The target is the methylated-DNA--[protein]-cysteine S-methyltransferase of Candidatus Bandiella numerosa, a member of a family that repairs alkylated DNA. The sequence used may cover only one domain.

Target sequence: MNSFYKLISSSTSYFDNQNNVLKAYYIDTYLGLMVAVADEKVLYILEFFDKKCLEYEIKKLCVKIKSGITVGKTVPIISIEKELELYFKGRLRVFKTSVYFLGTSFQKIVWNNLKDIPYGETRSYLDQAKVMNKTSACRAVANANGANQLAIVIPCHRVIRRDGNLGGYSAGIQRKQWLIEHENSQRISSN

The site centers on a helical stretch from Cys53 to Lys64, where Tyr56 and Val63 offer nonpolar surface among lysines and glutamates. Tyr14 and other loop residues border it. The binder is a 63-residue minibinder that meets this site mainly through its first and fourth helices.

Starting binder: SKEEELLEFFDFFSMLLEDPEYLLKNLGKKKEIEKKFSKNEEFKKNKKEIDKLFEEAEKKQKQ

Predicted starting complex, target first:
């Protein structure tokens, strides 16, 4: 708990007390503590608290938005909190919380493509690159998947190697496996 | 600009922390990194941690 408040206070130092439109709050989930960062309109970050680079992702967001960050909940944070609860209970398959991608043009193309992978399905990295007409850039696509700052909502966990190997996941391979199995078991048992 | 310097460092440091291959790739580039970020205030603040990351990575390579 103290570490969350310290994270937020240390991340706002560049724009403190000026147009603090960004809010952050924690969300306790079955897979661990998560952090959501949003303004009043869109979610920018949804990430596990133990991700080593989280502090620098938040600082980068503050610089790009030209805003400090404070502890609190905005409409998108409340929305994703409710949707994650339903997702983990197996009662939600499509997230409707408004998100905004901060990244390069290439990253945005990759992340938008990820949204097209249906709940309970997986694709290979090669399949993902083919759909994007980027077959020769399969590694760059994989790197962009790893740069996703909106865990679960943007389903980079649904991309695996062609041989079935999970590959990598920035929040840990055990979480990736759980998410894939969770969605598959709920899809099969769906009513 | 100051914003560009901050963003460049945050991108670099995020990759060092999250991507083991990126960390290993940059082990041989310490002089280039020092030159690139020599005037960057965030690099200066985090230099001790960065040096520790490289040192730990070098030990793992020798195992």
């Amino acid at each position: 708990m103290n570490s969350f408040y310290k994270l937020i206070s240390s991340s706002t130092s560049y724009f403190d007390n000026q147009n603090n439109v960004l809010k952050a709050y924690y969300i306790d989930t079955y897979l661990g503590l998560m952090v959501a960062v949003a303004d009043e309109k869109v979610l920018y970050i949804l990430e596990f608290f133990d991700k080593k680079c989280l502090e620098y992702e938040i600082k980068k967001l503050c610089v790009k938005i030209k805003s400090g960050i404070t502890v609190g909940k905005t409409v998108p944070i409340i929305s994703i909190e409710k949707e994650l609860e339903l997702y983990f209970k197996g009662r939600l398959r499509v997230f409707k919380t408004s998100v905004y991608f901060l990244g390069t043009s290439f990253q945005k193309i990759v992340w938008n493509n990820l949204k097209d992978i249906p709940y309970g399905e997986t694709r290979s990295y090669l399949d993902q690159a083919k759909v994007m007409n980027k077959t020769s850039a399969c590694r760059a696509v994989a790197n962009a998947n790893g740069a996703n700052q909106l865990a679960i909502v943007i389903p980079c966990h649904r991309v695996i190697r062609r041989d079935g190997n999970l590959g990598g996941y920035s929040a840990g391979i055990q979480r990736k496996q759980w998410l894939i199995e969770h969605e598959n078991s709920q899809r099969i048992s769906s009513n | 600009s100051k914003e560009e310097e901050l963003l460049e460092f945050f991108d670099f440091f995020s990759m060092l922390l999250e991507d083991p291959e990126y960390l290993l790739k940059n082990l041989g580039k310490k002089k280039e990194i020092e030159k690139k970020f020599s005037k960057n205030e965030e690099f200066k603040k985090n230099k001790k941690e960065i040096d520790k990351l490289f040192e730990e990575a070098e030990k793992k390579q020798k195992q």

All structures and outcomes here are predicted by a model, and none has been measured. Each design is made from, and compared with, the best so far, called the reference. Swaps always refer to the binder.

## Design 1: E3D, F13Y, L17V

The binder's Glu3 touches the target's Val63 and pairs with Lys66. Its Phe13 rests on target Tyr56, and its Leu17 against Lys52, Cys53 and Tyr56. With the three swaps, computed binding goes down sharply, and no reliable pose emerges. Shorter side chains at 3 and 17 may fall short of their partners, but the effects cannot be separated.

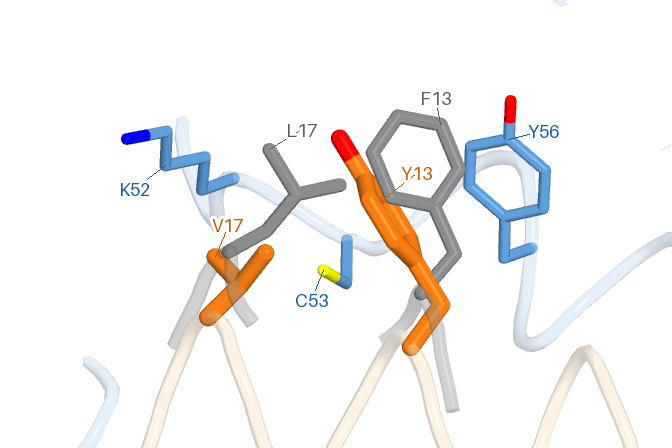
L17V and F13Y near target Lys52, Cys53 and Tyr56, with old side chains gray, new ones orange and target residues blue. The close-ups each come from a single predicted structure, whose polar contacts are dashed; only those that persist from model to model count as bonds in the text.

## Design 2: F13M, E18K, K29R

Binder Phe13 lies against target Tyr56, Glu18 contacts target Lys51 and hydrogen-bonds to the backbone of Lys52 and Cys53, and Lys29 has no lasting contact. This design is predicted to bind more tightly and becomes the reference. Met13 keeps the Tyr56 contact, while Arg29 stays uninvolved. Lys18 forms a salt bridge with target Glu57, bonds to the Asn148 backbone and touches Cys53, Ala147 and Ser170. The new charge pair may help, though no swap is isolated.

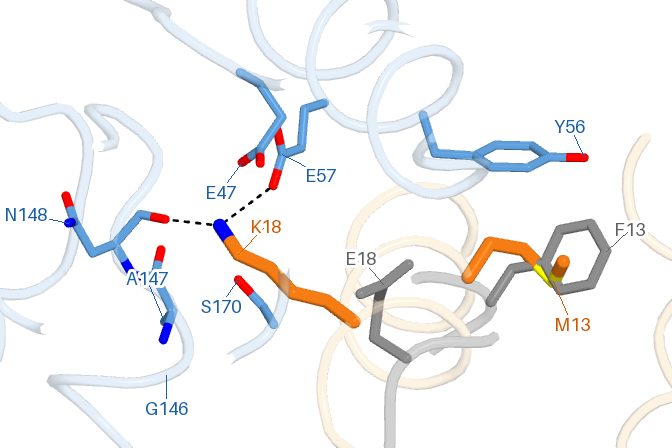
E18K and F13M with target residues including Tyr56, Glu57, Ala147 and Asn148.

## Design 3: L6G, L7D, F10Y

Binder Leu6, Leu7 and Phe10 together cover the target's Tyr14, Tyr56, Val63 and lysines 59, 60 and 64. Predicted affinity is far lower after the swaps, and the model cannot place the binder with confidence. The likely cost is a disrupted nonpolar face: glycine removes a side chain and destabilizes helices, while aspartate and tyrosine add polar groups.

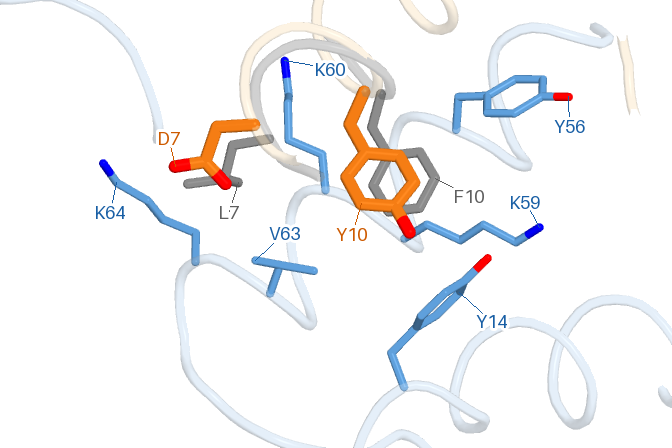
F10Y and L7D laid onto the reference pose, near target Tyr14, Tyr56, Lys60 and Val63.

## Design 4: E3Q, E49D

Binder Glu3 pairs with target Lys66, and Glu49 only grazes target Tyr56. The design ranks about the same, so the reference stays. Gln3 trades the salt bridge for contact with Val63 and a hydrogen bond to its backbone, while Asp49 has no steady partner. The Lys66 pairing appears replaceable.

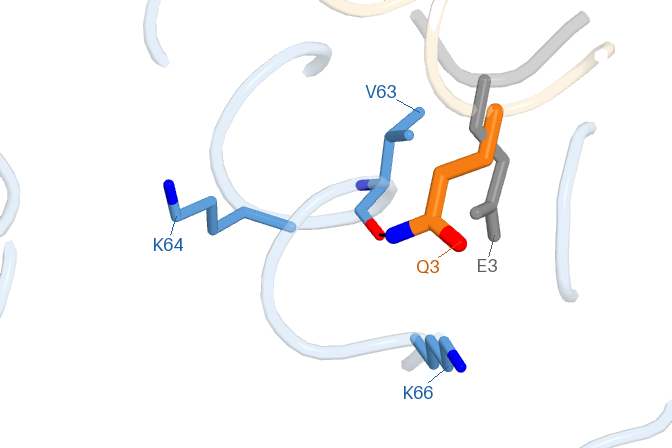
E3Q beside target Val63, Lys64 and Lys66.

## Design 5: S14I

The binder's small, polar Ser14 touches target Tyr56. With isoleucine there, computed binding goes up, and this design becomes the reference. Ile14 contacts both Tyr56 and Glu57, although binder Phe10 loses touch with target Val63, and Lys18 with Ala147. The larger hydrocarbon side chain probably fills space that serine leaves open against the target helix.

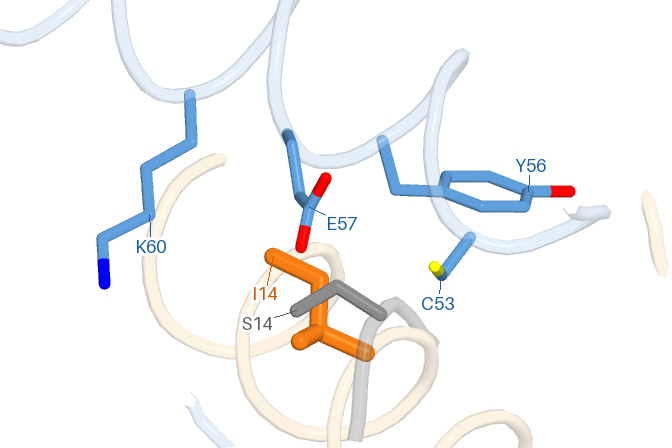
S14I with target Cys53, Tyr56, Glu57 and Lys60.

## Design 6: L6F, I14T

Binder Leu6 sits against target Tyr14 and Val63, and Ile14 against Tyr56 and Glu57. The design is predicted to bind much more weakly. Phe6 retains both partners, but Thr14 merely brushes Cys53, Tyr56, Glu57 and Lys60. Looser packing at 14 would agree with the serine comparison, though the bulk of Phe6 may contribute.

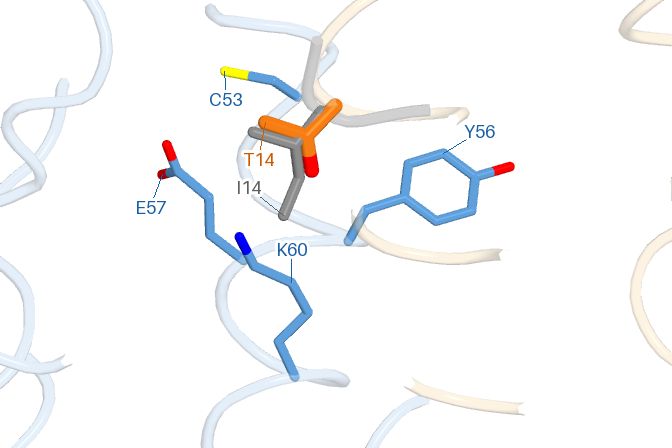
I14T with target Cys53, Tyr56, Glu57 and Lys60.

## Design 7: L7F

Binder Leu7 lies across target Lys60, Val63 and Lys64. Predicted affinity is essentially unchanged, and the swap is not kept. Phe7 meets the same residues, with small contact shifts elsewhere. Valine and the hydrocarbon stems of the lysines seem to accept either nonpolar shape.

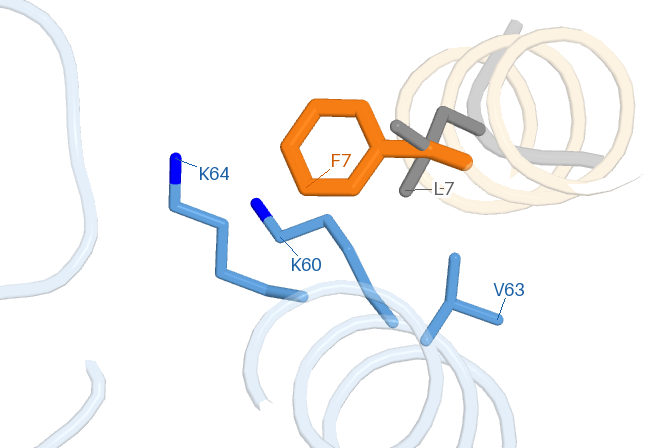
L7F against target Lys60, Val63 and Lys64.

## Design 8: L6I

Binder Leu6 contacts target Tyr14 and Val63. Computed binding holds level, leaving the reference in place. Ile6 touches only Tyr14, which suggests that reaching Val63 from this position matters little.

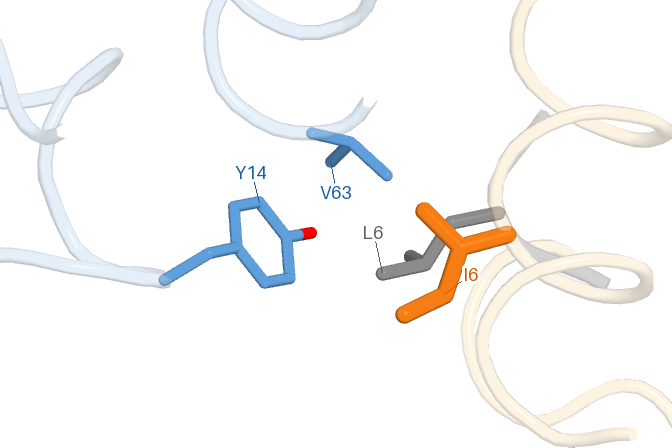
L6I near target Tyr14 and Val63.

## Design 9: E5N, E49K

Binder Glu5 has no regular partner, while Glu49 hydrogen-bonds to target Tyr56. The design ranks better, and both swaps are carried forward. Asn5 remains out of contact. Lys49 keeps the Tyr56 bond and adds a salt bridge to target Glu55, and binder Glu42 gains one to target Lys59. Better charge matching along the fourth helix is a plausible reason, although E49K is not tested alone.

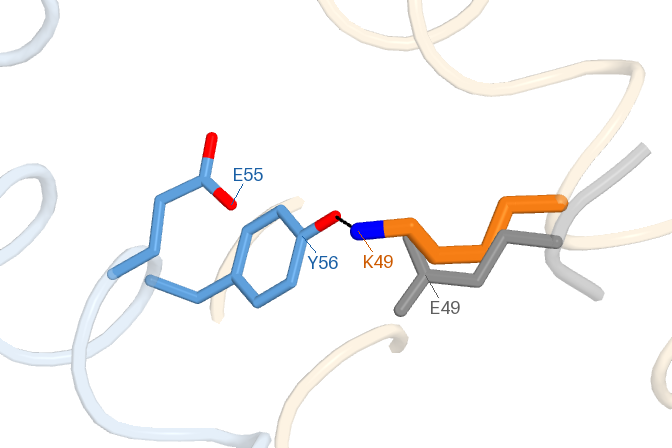
E49K beside target Glu55 and Tyr56.

## Design 10: K18N, E21D

Binder Lys18 pairs with target Glu57 and bonds to the Gly146 backbone, but sits near the like-charged Lys51. Binder Glu21 pairs with target Arg139. Predicted affinity scarcely moves, and the reference stands. Asn18 touches only Cys53, Asp21 has no stable contact, and binder Glu42 loses its hydrogen bond to target Tyr14. Both salt bridges seem dispensable, perhaps because water competes for them or because relief from Lys51 offsets their loss.

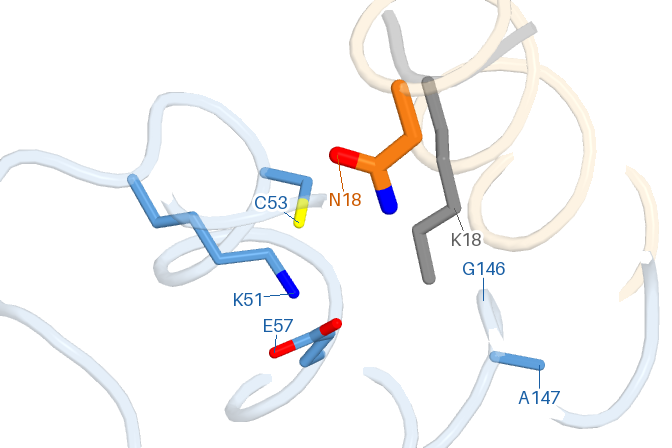
K18N with target Lys51, Cys53, Glu57, Gly146 and Ala147.

## Design 11: F10W

Binder Phe10 nestles among target Tyr14, Tyr56, Lys59 and Lys60. With tryptophan, the design ranks far worse. Trp10 keeps all but Tyr14, and binder Glu42 loses both its hydrogen bond to Tyr14 and its salt bridge to Lys59. The larger ring probably crowds the space and disturbs its neighbors.

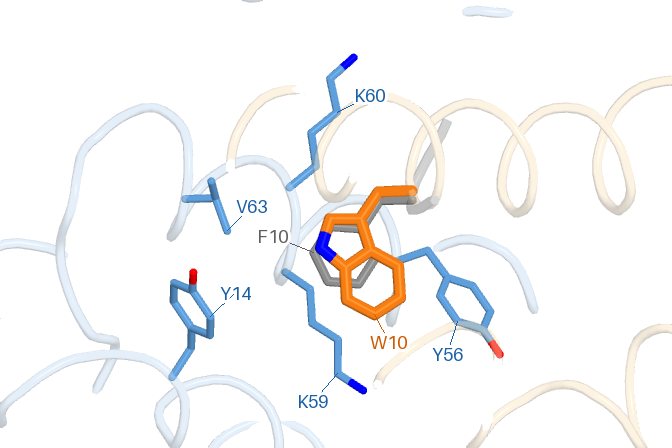
F10W among target Tyr14, Tyr56, Lys59, Lys60 and Val63.

## Design 12: L6M

Binder Leu6 leans on target Tyr14. Methionine makes no appreciable difference to computed binding and is not adopted. Met6 only skims Tyr14 and Val63, so close packing here appears unnecessary.

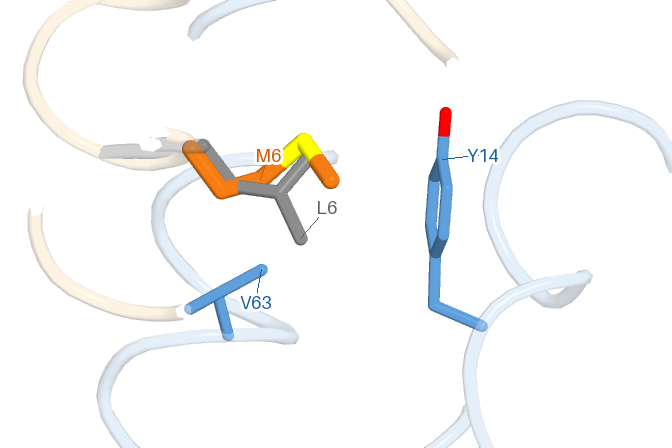
L6M near target Tyr14 and Val63.

## Design 13: E42R

Binder Glu42 hydrogen-bonds to target Tyr14 and forms a salt bridge with Lys59. Reversing its charge gives a much lower predicted affinity. Arg42 still bonds to Tyr14 but puts a positive charge close to Lys59. Replacing attraction with repulsion is the likely cause.

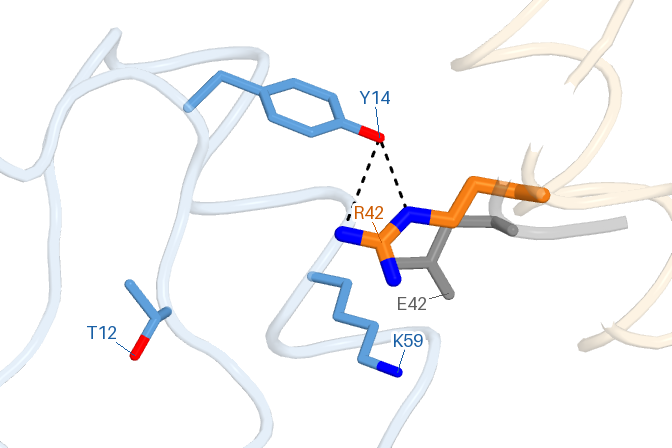
E42R with target Thr12, Tyr14 and Lys59.

## Design 14: E21F

Binder Glu21, in the second helix, pairs with target Arg139. The design ranks level with the reference, which is retained. Phe21 finds no consistent partner, so this single swap suggests that the salt bridge adds little.

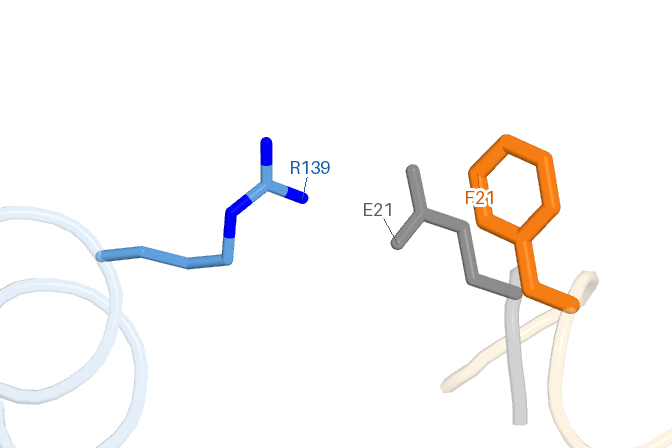
E21F and target Arg139.

## Design 15: F10V

Binder Phe10 spans the target's Tyr14, Tyr56, Lys59 and Lys60. With valine, computed binding goes down steeply. The binder takes a different pose, with Val10 against target Phe4, Tyr25, Tyr26 and Val71. Valine is probably too short to fill the original site, and its branching near the backbone suits helices less well.

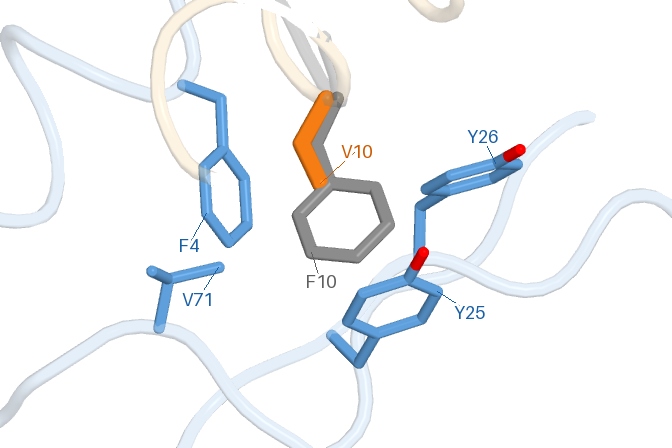
F10V with the reference laid onto this design's pose, near target Phe4, Tyr25, Tyr26 and Val71.

## Design 16: F10L

The swap again replaces binder Phe10, between the two target tyrosines and Lys59 and Lys60. This design is predicted to bind about as tightly as the reference, which stays. Leu10 holds Tyr56 and both lysines but gives up Tyr14. Tryptophan also gives up that contact, so suitable size seems to matter more than touching Tyr14 or being aromatic.

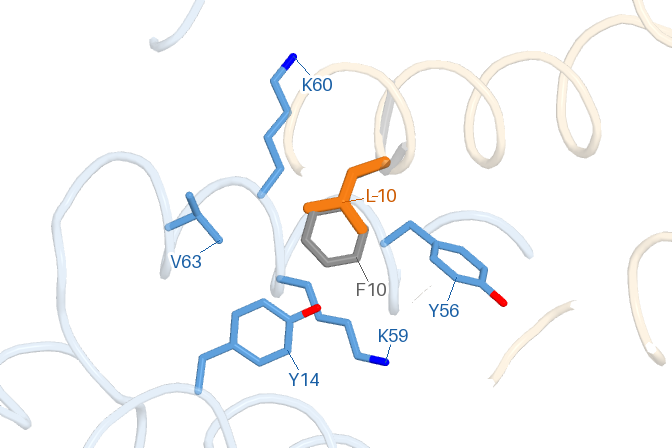
F10L among target Tyr14, Tyr56, Lys59, Lys60 and Val63.

## Design 17: L6E, K18Y, E42D

Binder Leu6 touches target Tyr14, Lys18 engages Glu57 and Gly146, and Glu42 links Tyr14 and Lys59. The design ranks far worse and yields no dependable pose. Glu6 brings charge to a nonpolar face, Tyr18 adds bulk, and Asp42 shortens the reach toward Lys59. Any of these could be responsible.

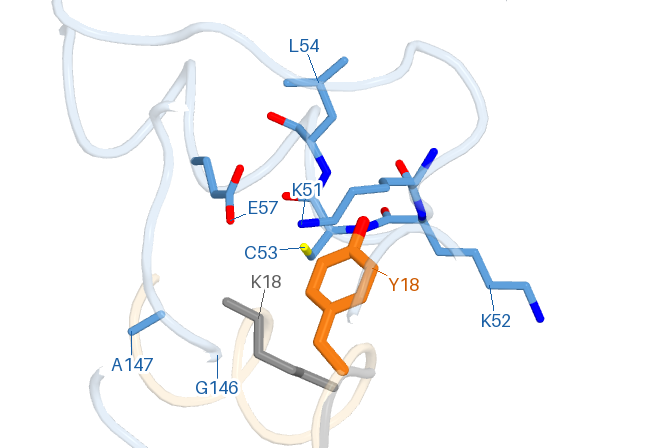
K18Y laid onto the reference pose, near target Lys51, Cys53, Glu57 and Gly146.

## The resulting binder

Design 9 is the best overall, carrying E5N, F13M, S14I, E18K, K29R and E49K. It is predicted to bind far more tightly than the starting binder, with a confidently modelled interface.

Final binder: SKEENLLEFFDFMIMLLKDPEYLLKNLGRKKEIEKKFSKNEEFKKNKKKIDKLFEEAEKKQKQ

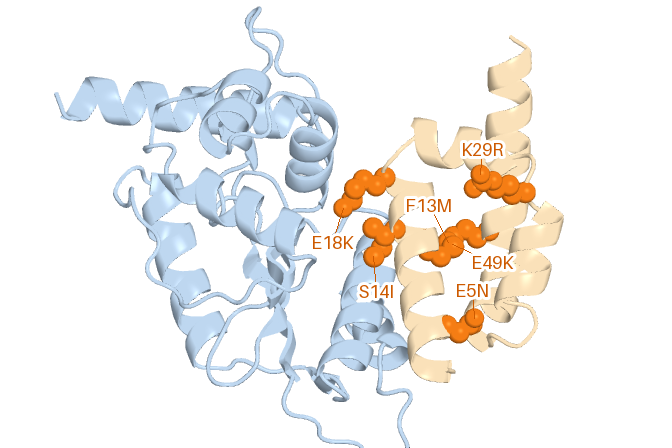
The whole final complex, with the target pale blue, the binder pale orange and side chains that differ from the start as orange spheres.

## What the target wants

The predictions favor a nonpolar stripe along the binder's first helix, at positions 6, 7, 10, 13, 14 and 17, covering target Tyr56 and its surroundings. Position 10 needs a medium-sized hydrophobic side chain, phenylalanine or leucine, and position 14 does better with isoleucine than serine. Position 6 accepts leucine, isoleucine or methionine, and 7 accepts leucine or phenylalanine. Met13 and Leu17 complete the stripe, though neither is tested alone.

On the fourth helix, the predictions favor glutamate at 42 facing target Lys59 and, less certainly, lysine at 49 facing Glu55, with binder Asn46 bonding to Tyr56. The salt bridges from binder positions 3, 18 and 21 appear optional. They argue against tryptophan or valine at 10 and positive charge at 42. On the evidence of combined swaps only, they also discourage small or polar residues within the stripe.